Scientist: The target is a rubrerythrin diiron-binding domain-containing protein from a Clostridiales bacterium.

Target sequence: MQVQTVQEALFVACEMERGAIQLYERALLLMAELGRDKQPLRAQLAYMLADEKQHLAQFRELYNGLDTEAERRLTLAAVASAVLFEGGLMGAVRQGLLKDERSMLAFAAQAEEKAAAAYRAFAGQCSDSRVAEMLNGIALEEDKHLRSLREHEASLDA

Starting nanobody: QVQLVESGGGLVQAGGSLRLSCAASRSISNILLMGWYRQAPGKQRELVADILLGDITDYADSVKGRFTIARDNAKNTAYLQMNSLKPEDTAVYYCNAYEKGPGLRQLWGQGTQVTVSS

A model of the two together, with the target as the first chain:
């Protein structure tokens, strides 16, 4: 939690949402490669992807840009990546964390949980009430994603 | 409310082709997925093919290489090209879709009969 301004929080949020979009795009490609008759899950993943695109659009409307050095901007981008994906999304792919349905669901659920926690932390430190309300609202949506992913993961044990 | 309307079914000889269409009865936004299920007499309904908004497709193993699904997002219409038809493809074909609203809503058509004679 090293953000110092509202605009830095919005920058990190945008980068986190771009990461979430990439995650769900990969999840949908995995489901297609598996060739499984899992239409409800694929529809739910597409629903979550659409939500993350909407979240990015909402944050971008309030983001005005960073007036800061290139090194600081890279640090904030690294923070966003580390919050969602502890070794980056490509690192997770190389480690096989998106190899099959179970691992993908578990990985996505963990990313959603971390995103919700980060957005709530940003909201608690935010001096702009409009931005804080957006962050908390989007965190609630991430909670819904988390529940859905955990339910699908649990259904694999039945 | 919104209905899905199938067309293009009918009777065809084995080895022939049909093209099914599925359109919404009125414009709807945020259709995430469109596709077809089929149900033969005495059998369970099974997924035939579907297509996501990003053109990612899925096919039942029994139809791969013979059927092709496509969608026209501007018209909220999906098409199923069925080639090299076999008697075992005989079934009622139901269009379905998933719409994004406050939640995820599944929509169904009334079905269209496809009969493949030997």
């Amino acid at each position: 939690m090293q953000v110092q301004t509202v605009q830095e929080a919005l920058f990190v949020a945008c980068e986190m949402e771009r990461g979430a979009i990439q995650l769900y795009e990969r999840a949908l490609l995995l489901m297609a490669e598996l060739g499984r008759d899992k239409q409800p899950l694929r529809a739910q993943l597409a629903y979550m992807l659409a939500d993350e695109k909407q979240h990015l659009a909402q944050f971008r409307e309030l983001y005005n840009g960073l007036d800061t050095e290139a090194e600081r901007r890279l640090t904030l981008a690294a923070v966003a990546s580390a919050v969602l994906f502890e070794g980056g999304l490509m690192g997770a792919v190389r480690q096989g964390l998106l190899k099959d349905e179970r691992s993908m669901l578990a990985f996505a659920a963990q990313a959603e949980e971390k995103a919700a926690a980060a957005y709530r932390a940003f909201a608690g430190q935010c001096s702009d009430s409009r931005v804080a309300e957006m962050l908390n609202g989007i965190a609630l949506e991430e909670d819904k994603h988390l529940r859905s992913l955990r339910e699908h993961e649990a259904s694999l044990d039945a | 409310q919104v209905q899905l309307v199938e067309s293009g079914g009918g009777l065809v000889q084995a080895g022939g082709s049909l093209r099914l269409s599925c359109a919404a009865s009125r414009s709807i936004s945020n259709i995430l997925l469109m596709g077809w299920y089929r149900q033969a007499p005495g059998k369970q309904r099974e997924l035939v093919a579907d297509i996501l908004l990003g053109d990612i497709t899925d096919y039942a193993d029994s139809v791969k290489g013979r059927f092709t699904i496509a969608r026209d997002n501007a018209k909220n219409t999906a098409y199923l090209q069925m080639n090299s038809l076999k008697p075992e493809d005989t079934a009622v074909y139901y269009c379905n879709a998933y719409e994004k609203g406050p939640g995820l809503r599944q929509l169904w058509g009334q079905g269209t009969q496809v009969t493949v004679s030997s």

The structures and binding effects discussed here all come from computation, not measurement.

Numbering sequentially along each chain, the binder's Leu32 is in CDR1, resting against the target's Ala46 and Tyr47. Tell me if L32V compromises binding.

Colleague: Yes, predicted binding is severely compromised. Valine still meets the target's Ala46 but loses Tyr47, probably because it is too short to reach both on the helix. The starting design remains our template, the best so far and the basis for substitutions.

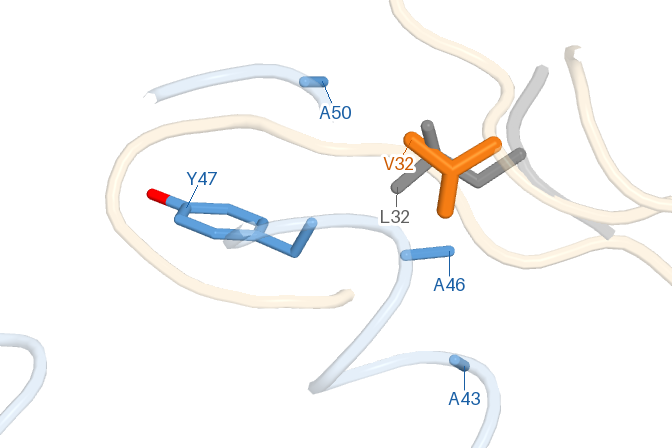
L32V, with the old side chain in gray, the new one in orange and target residues Ala43, Ala46, Tyr47 and Ala50 in blue. These views use one predicted model apiece and draw its polar contacts as dashes; the text goes by what most predictions agree on, which may be fewer bonds.

Scientist: The binder's Glu99, in CDR3, has no lasting contact with the target. Where does E99I stand relative to the template?

Colleague: Ahead of it in predicted binding, so this design becomes the template. Isoleucine makes no lasting contact either. Elsewhere, the binder's Leu53 picks up the target's Ala46, while its Ile56 lets go of the target's Leu28. An indirect effect on the loops is possible, but the contacts don't settle it.

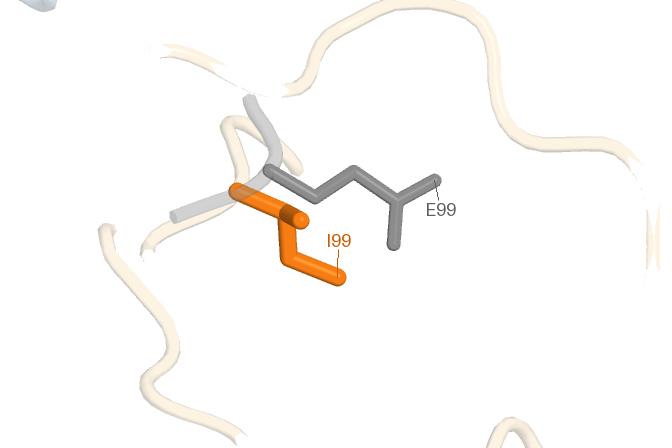
E99I, with no target residue near enough to be drawn.

Scientist: The binder's Tyr98, also in CDR3, lies against the target's Gln39, Pro40 and Ala43. Describe how the Y98H design binds compared with the template.

Colleague: It is predicted to bind far more weakly, and it has no reliable placement on the target. Histidine's smaller, more polar ring may be unable to cover that stretch of helix as tyrosine does.

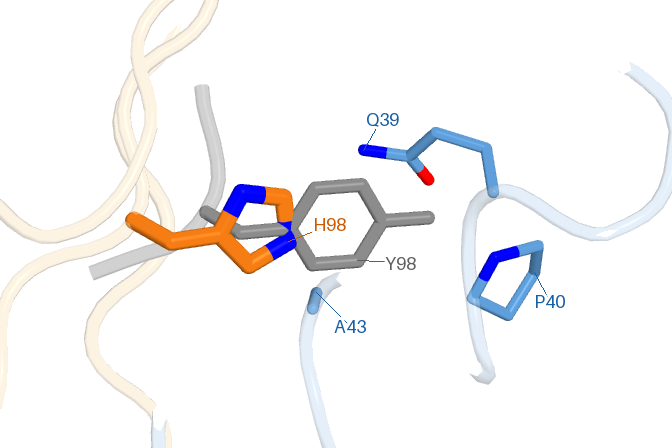
Y98H beside target residues Gln39, Pro40 and Ala43.

Scientist: Leu104 in the binder's CDR3 nestles against the target's Ala43, Gln44 and Tyr47. How does L104P look for binding?

Colleague: Poor; predicted binding deteriorates sharply, and the bound arrangement becomes uncertain. Proline lacks leucine's reach and constrains the backbone, either of which could spoil the fit.

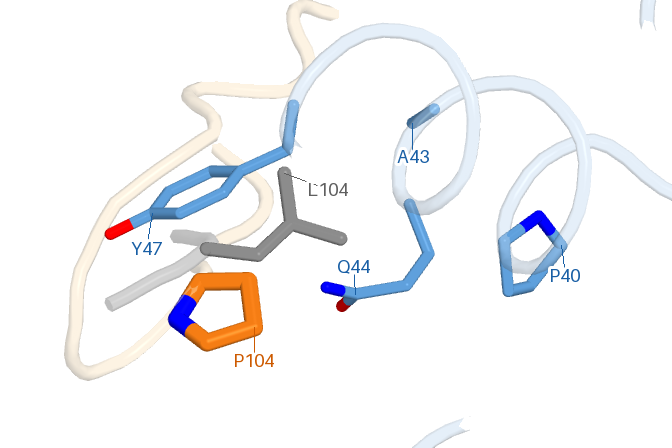
L104P laid onto the template's pose, with target residues Pro40, Ala43, Gln44 and Tyr47.

Scientist: In CDR2, the binder's Leu52 touches the target's Leu28. Tell me if L52F compromises binding.

Colleague: Yes, heavily, according to the prediction. Phenylalanine still touches the target's Leu28, but the nanobody shifts, and the target's Gln39 loses both its contact with binder Leu33 and its hydrogen bond to binder Tyr37. The ring seems to fit only at the expense of other parts of the interface.

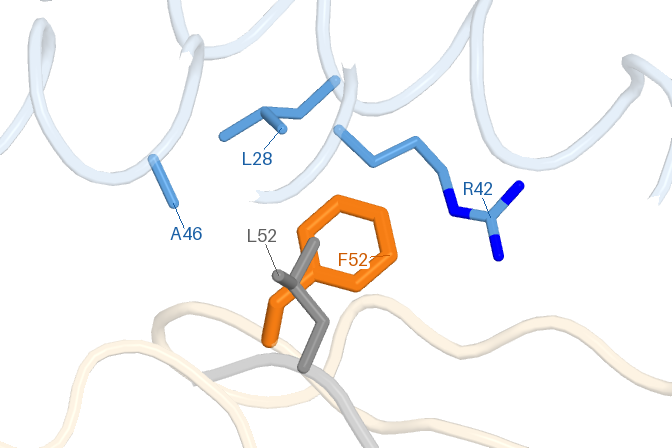
L52F with target residues Leu28, Arg42 and Ala46.

Scientist: Back to the binder's Leu104 and its patch of Ala43, Gln44 and Tyr47 on the target. Where does L104K stand relative to the template?

Colleague: Far behind in predicted binding, with no dependable picture of the complex. Lysine has the length, but it brings a charge to a spot that apparently prefers a branched, nonpolar side chain.

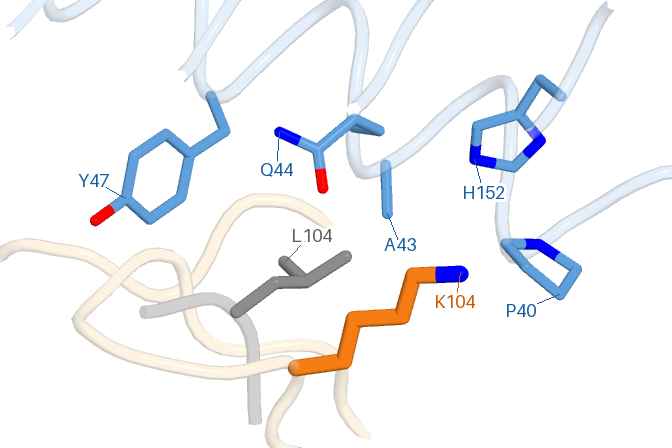
L104K laid onto the template's pose, with target residues Pro40, Ala43, Gln44, Tyr47 and His152.

Scientist: L32Q puts an amide where the binder's Leu32 meets the target's Ala46 and Tyr47. Describe how that design binds compared with the template.

Colleague: Much more weakly, by the prediction, and its position on the target is unresolved. Glutamine is close to leucine in size, so the likely trouble is a polar group facing a methyl group and an aromatic ring.

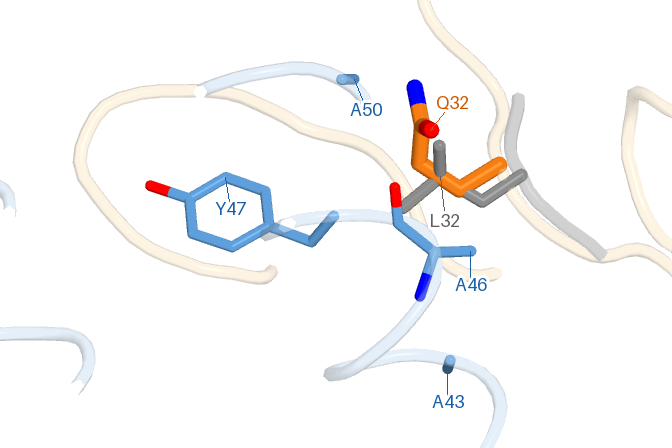
L32Q with target residues Ala43, Ala46, Tyr47 and Ala50.

Scientist: Asp50 in the binder's CDR2 forms a hydrogen bond with the target's Gln39 and a salt bridge with its Arg42. How does D50N look?

Colleague: Poor, with a large drop in computed binding. Asparagine keeps the hydrogen bond and sits against the target's Gln39, but the salt bridge is gone, and binder Leu53 leaves target Ala46. Since the two side chains are so similar in shape, the negative charge is probably what matters.

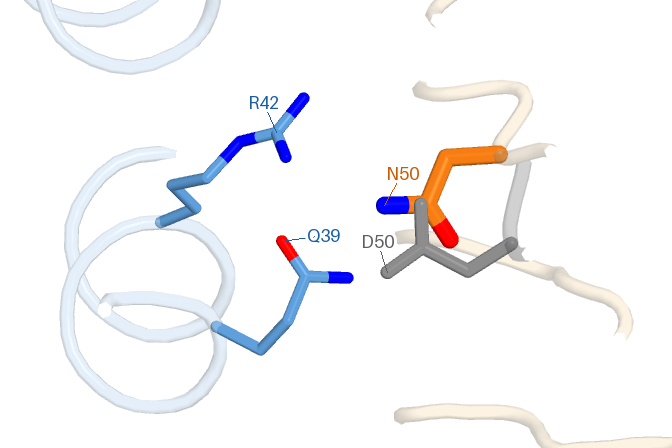
D50N beside target residues Gln39 and Arg42.

Scientist: The binder's Leu53, in CDR2, leans on the target's Ala46. Tell me if L53F compromises binding.

Colleague: Yes, predicted binding is weaker. Phenylalanine finds no stable partner on the target, although binder Ile56 gains a contact with target Leu29. The ring may be too bulky to settle where leucine does.

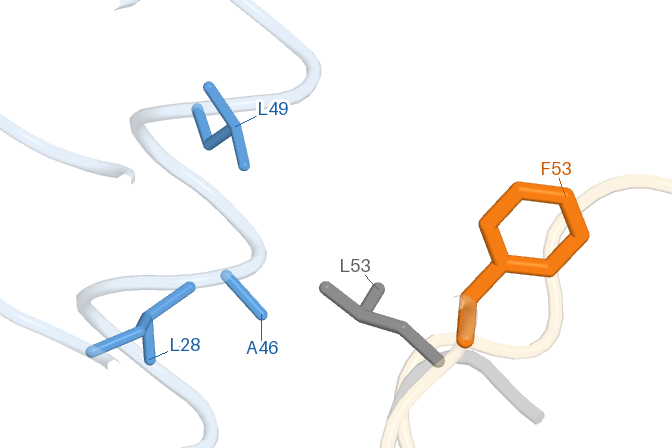
L53F with target residues Leu28, Ala46 and Leu49.

Scientist: L52M replaces the binder leucine that touches the target's Leu28. Where does this design stand relative to the template?

Colleague: Far behind, in the prediction. Methionine keeps the target's Leu28 and also reaches its Arg42, while binder Leu53 loses target Ala46. Being hydrophobic is evidently not enough here, and leucine's branched shape may help hold CDR2 in place.

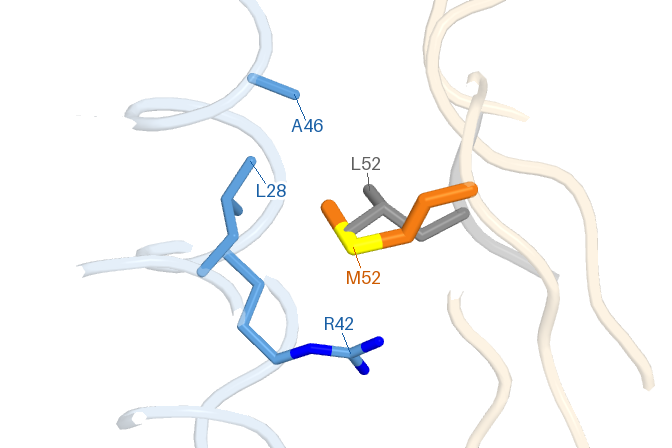
L52M with target residues Leu28, Arg42 and Ala46.

Scientist: Gly101 in the binder's CDR3 makes a backbone hydrogen bond to the target's Tyr47. Describe how G101P binds compared with the template.

Colleague: It is expected to bind far more weakly. Proline only grazes the target's Tyr47, and the neighbouring binder residue, Pro102, also loses its backbone hydrogen bond to that tyrosine. Glycine probably permits a turn that proline cannot adopt.

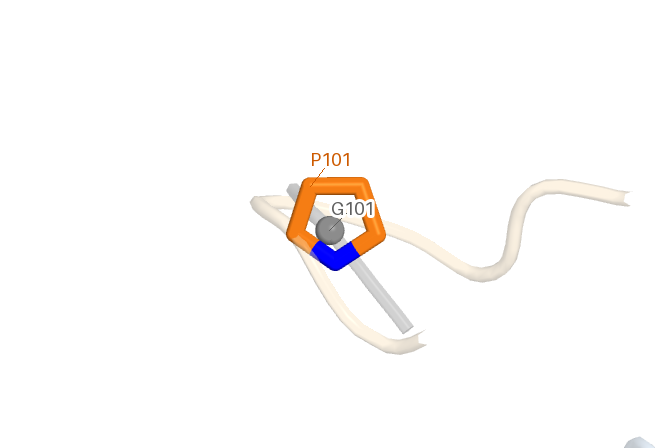
G101P, with no target residue near enough to be drawn.

Scientist: L32Y brings an aromatic ring to the binder position that contacts the target's Ala46 and Tyr47. How does it look for binding?

Colleague: Poor; modelled binding falls steeply. Tyrosine keeps both contacts and adds the target's Ala50, and binder Leu33 and Leu52 gain target Ala43 and Arg42, respectively. But binder Lys100 comes away from target Tyr47 and Ala50, and binder Leu53 from target Ala46. The larger ring seems to crowd out its neighbours.

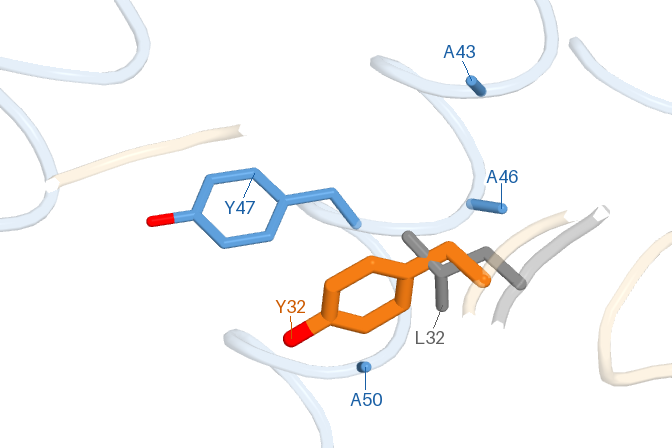
L32Y with target residues Ala43, Ala46, Tyr47 and Ala50.

Scientist: Take the binder's Tyr98 again, over the target's Gln39, Pro40 and Ala43. Tell me if Y98R compromises binding.

Colleague: Yes, predicted binding suffers greatly, and no trustworthy bound structure emerges. Together with the histidine result, this suggests the patch wants tyrosine's broad, uncharged ring.

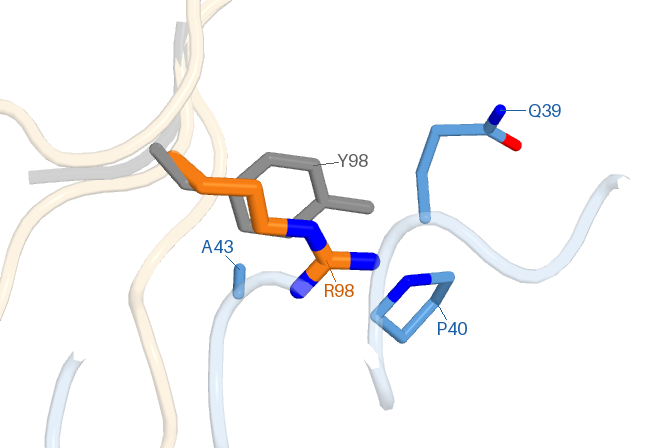
Y98R laid onto the template's pose, with target residues Gln39, Pro40 and Ala43.

Scientist: L52N makes the binder's contact with target Leu28 a polar one. Where does that design stand relative to the template?

Colleague: A long way behind in predicted binding, without a settled position on the target. Asparagine is branched like leucine, but its amide is presumably a poor partner for a hydrocarbon side chain. This position appears to need both leucine's shape and its nonpolar character.

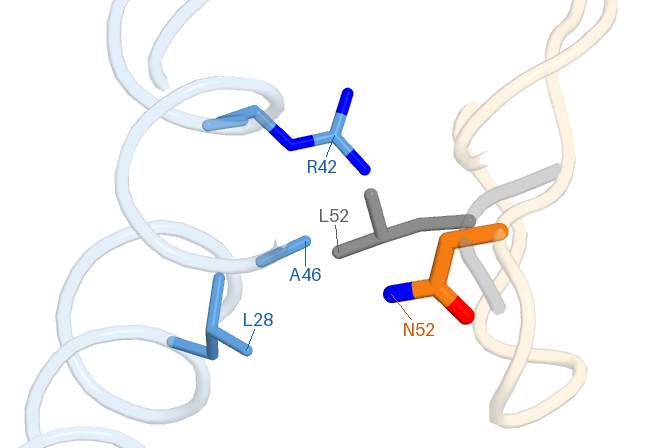
L52N laid onto the template's pose, with target residues Leu28, Arg42 and Ala46.

Scientist: Ile56 in the binder's CDR2 only brushes the target's Ala32 and Arg42. Describe how I56P binds compared with the template.

Colleague: It binds more weakly in the prediction. Proline brushes the same residues, but binder Tyr37 loses its hydrogen bond to target Gln39, and binder Leu53 loses target Ala46. A backbone constraint here may be felt across the interface.

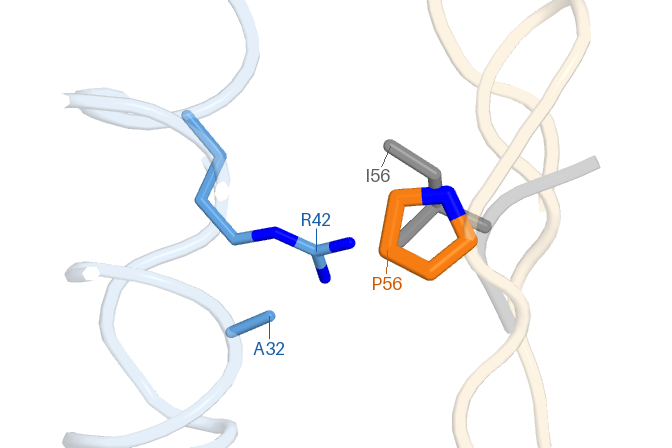
I56P beside target residues Ala32 and Arg42.

Scientist: L32F swaps the binder leucine on the target's Ala46 and Tyr47 for a ring with no hydroxyl. How does that look?

Colleague: Poor; computed binding is much weaker, and the nanobody cannot be placed with confidence. With valine, glutamine and tyrosine also falling short, the site seems to need a nonpolar side chain of just leucine's size.

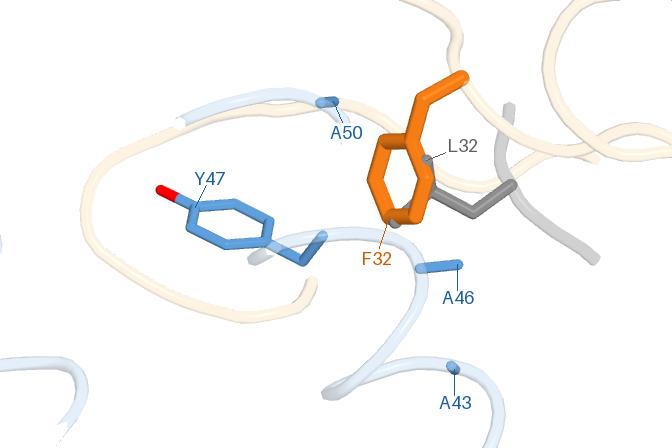
L32F with target residues Ala43, Ala46, Tyr47 and Ala50.

Scientist: In the template, Asp58 of the binder's CDR2 makes only glancing contact with the target's Arg36 and Arg42. Tell me if D58Y compromises binding.

Colleague: It doesn't; it is predicted to strengthen it, and this design becomes the template. Tyrosine lies along the target's loop residues Gly35, Arg36 and Asp37 and against Arg42 on the helix, which binder Leu52 now contacts too. The broad ring probably covers surface that the short aspartate can hardly reach.

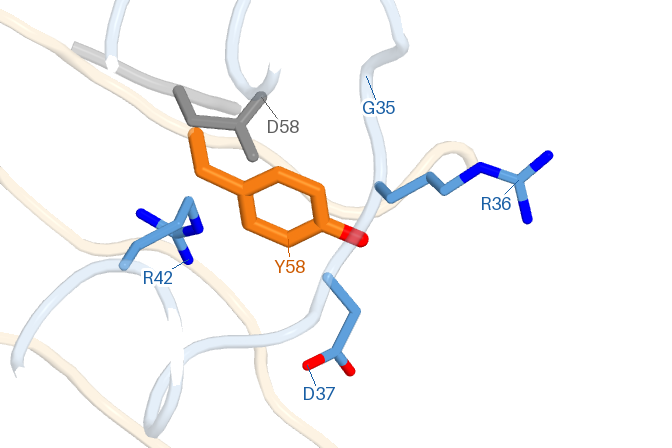
D58Y with target residues Gly35, Arg36, Asp37 and Arg42.

Scientist: The binder's Pro102, in CDR3, has a backbone hydrogen bond to the target's Tyr47. Where does P102R stand relative to the new template?

Colleague: About level in predicted binding, so the template keeps proline. Arginine only skims the target's Tyr47, and the backbone hydrogen bonds from binder positions 101 and 102 both disappear. The contacts don't explain why that costs so little.

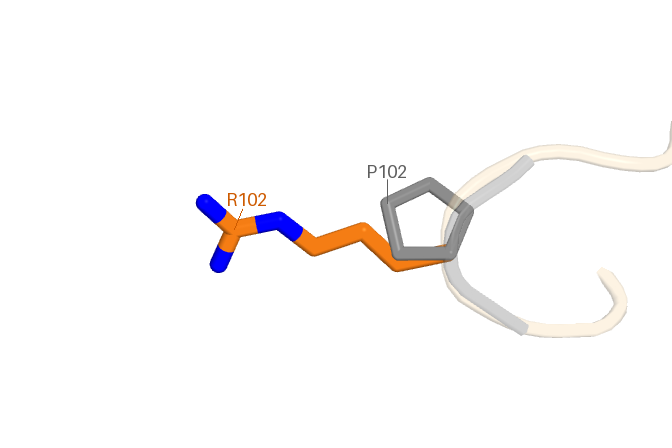
P102R, with no target residue near enough to be drawn.

Scientist: Which design is best overall?

Colleague: E99I/D58Y. It is predicted to bind far better than the starting nanobody, and its interface is modelled with confidence.

Final sequence: QVQLVESGGGLVQAGGSLRLSCAASRSISNILLMGWYRQAPGKQRELVADILLGDITYYADSVKGRFTIARDNAKNTAYLQMNSLKPEDTAVYYCNAYIKGPGLRQLWGQGTQVTVSS

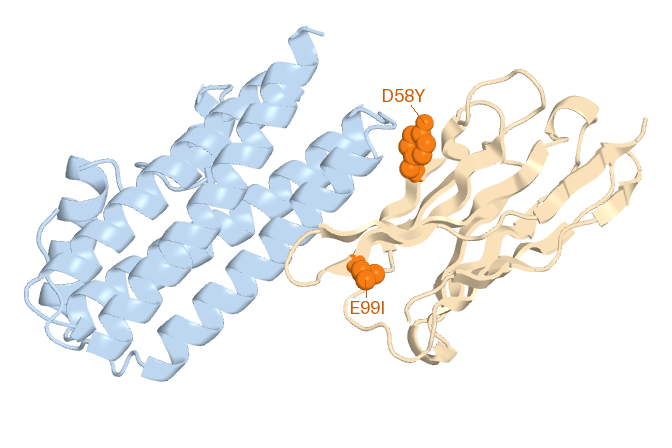
The whole final complex, with the target in pale blue, the binder in pale orange and the E99I/D58Y side chains as orange spheres.

Scientist: What does this target want from a binder?

Colleague: The predictions favor a closely fitted, largely nonpolar surface along the target helix running from Gln39 to Asp51. On the binder, that means leucine at 32 and 104 around the target's Tyr47, tyrosine at 98 over its Gln39 and Ala43, and leucines at 52 and 53 toward its Leu28 and Ala46. They also favor tyrosine at binder position 58, covering the adjoining target loop, and isoleucine over glutamate at 99, though that residue makes no steady contact.

Among polar contacts, they favor a negative charge at binder position 50, facing the target's Arg42. In the model, binder Tyr37, Asp50 and Asn96 all hydrogen-bond to target Gln39, and binder Lys100 pairs with target Asp51, although of these only Asp50 is tested by substitution.

The predictions argue against resizing the binder's fitted leucines, making them polar or charged, or trading Tyr98 for histidine or arginine. They also disfavor new prolines at binder positions 56, 101 and 104. Glycine at 101 may matter more for loop shape than for its hydrogen bond, since P102R loses that bond with little change in predicted binding.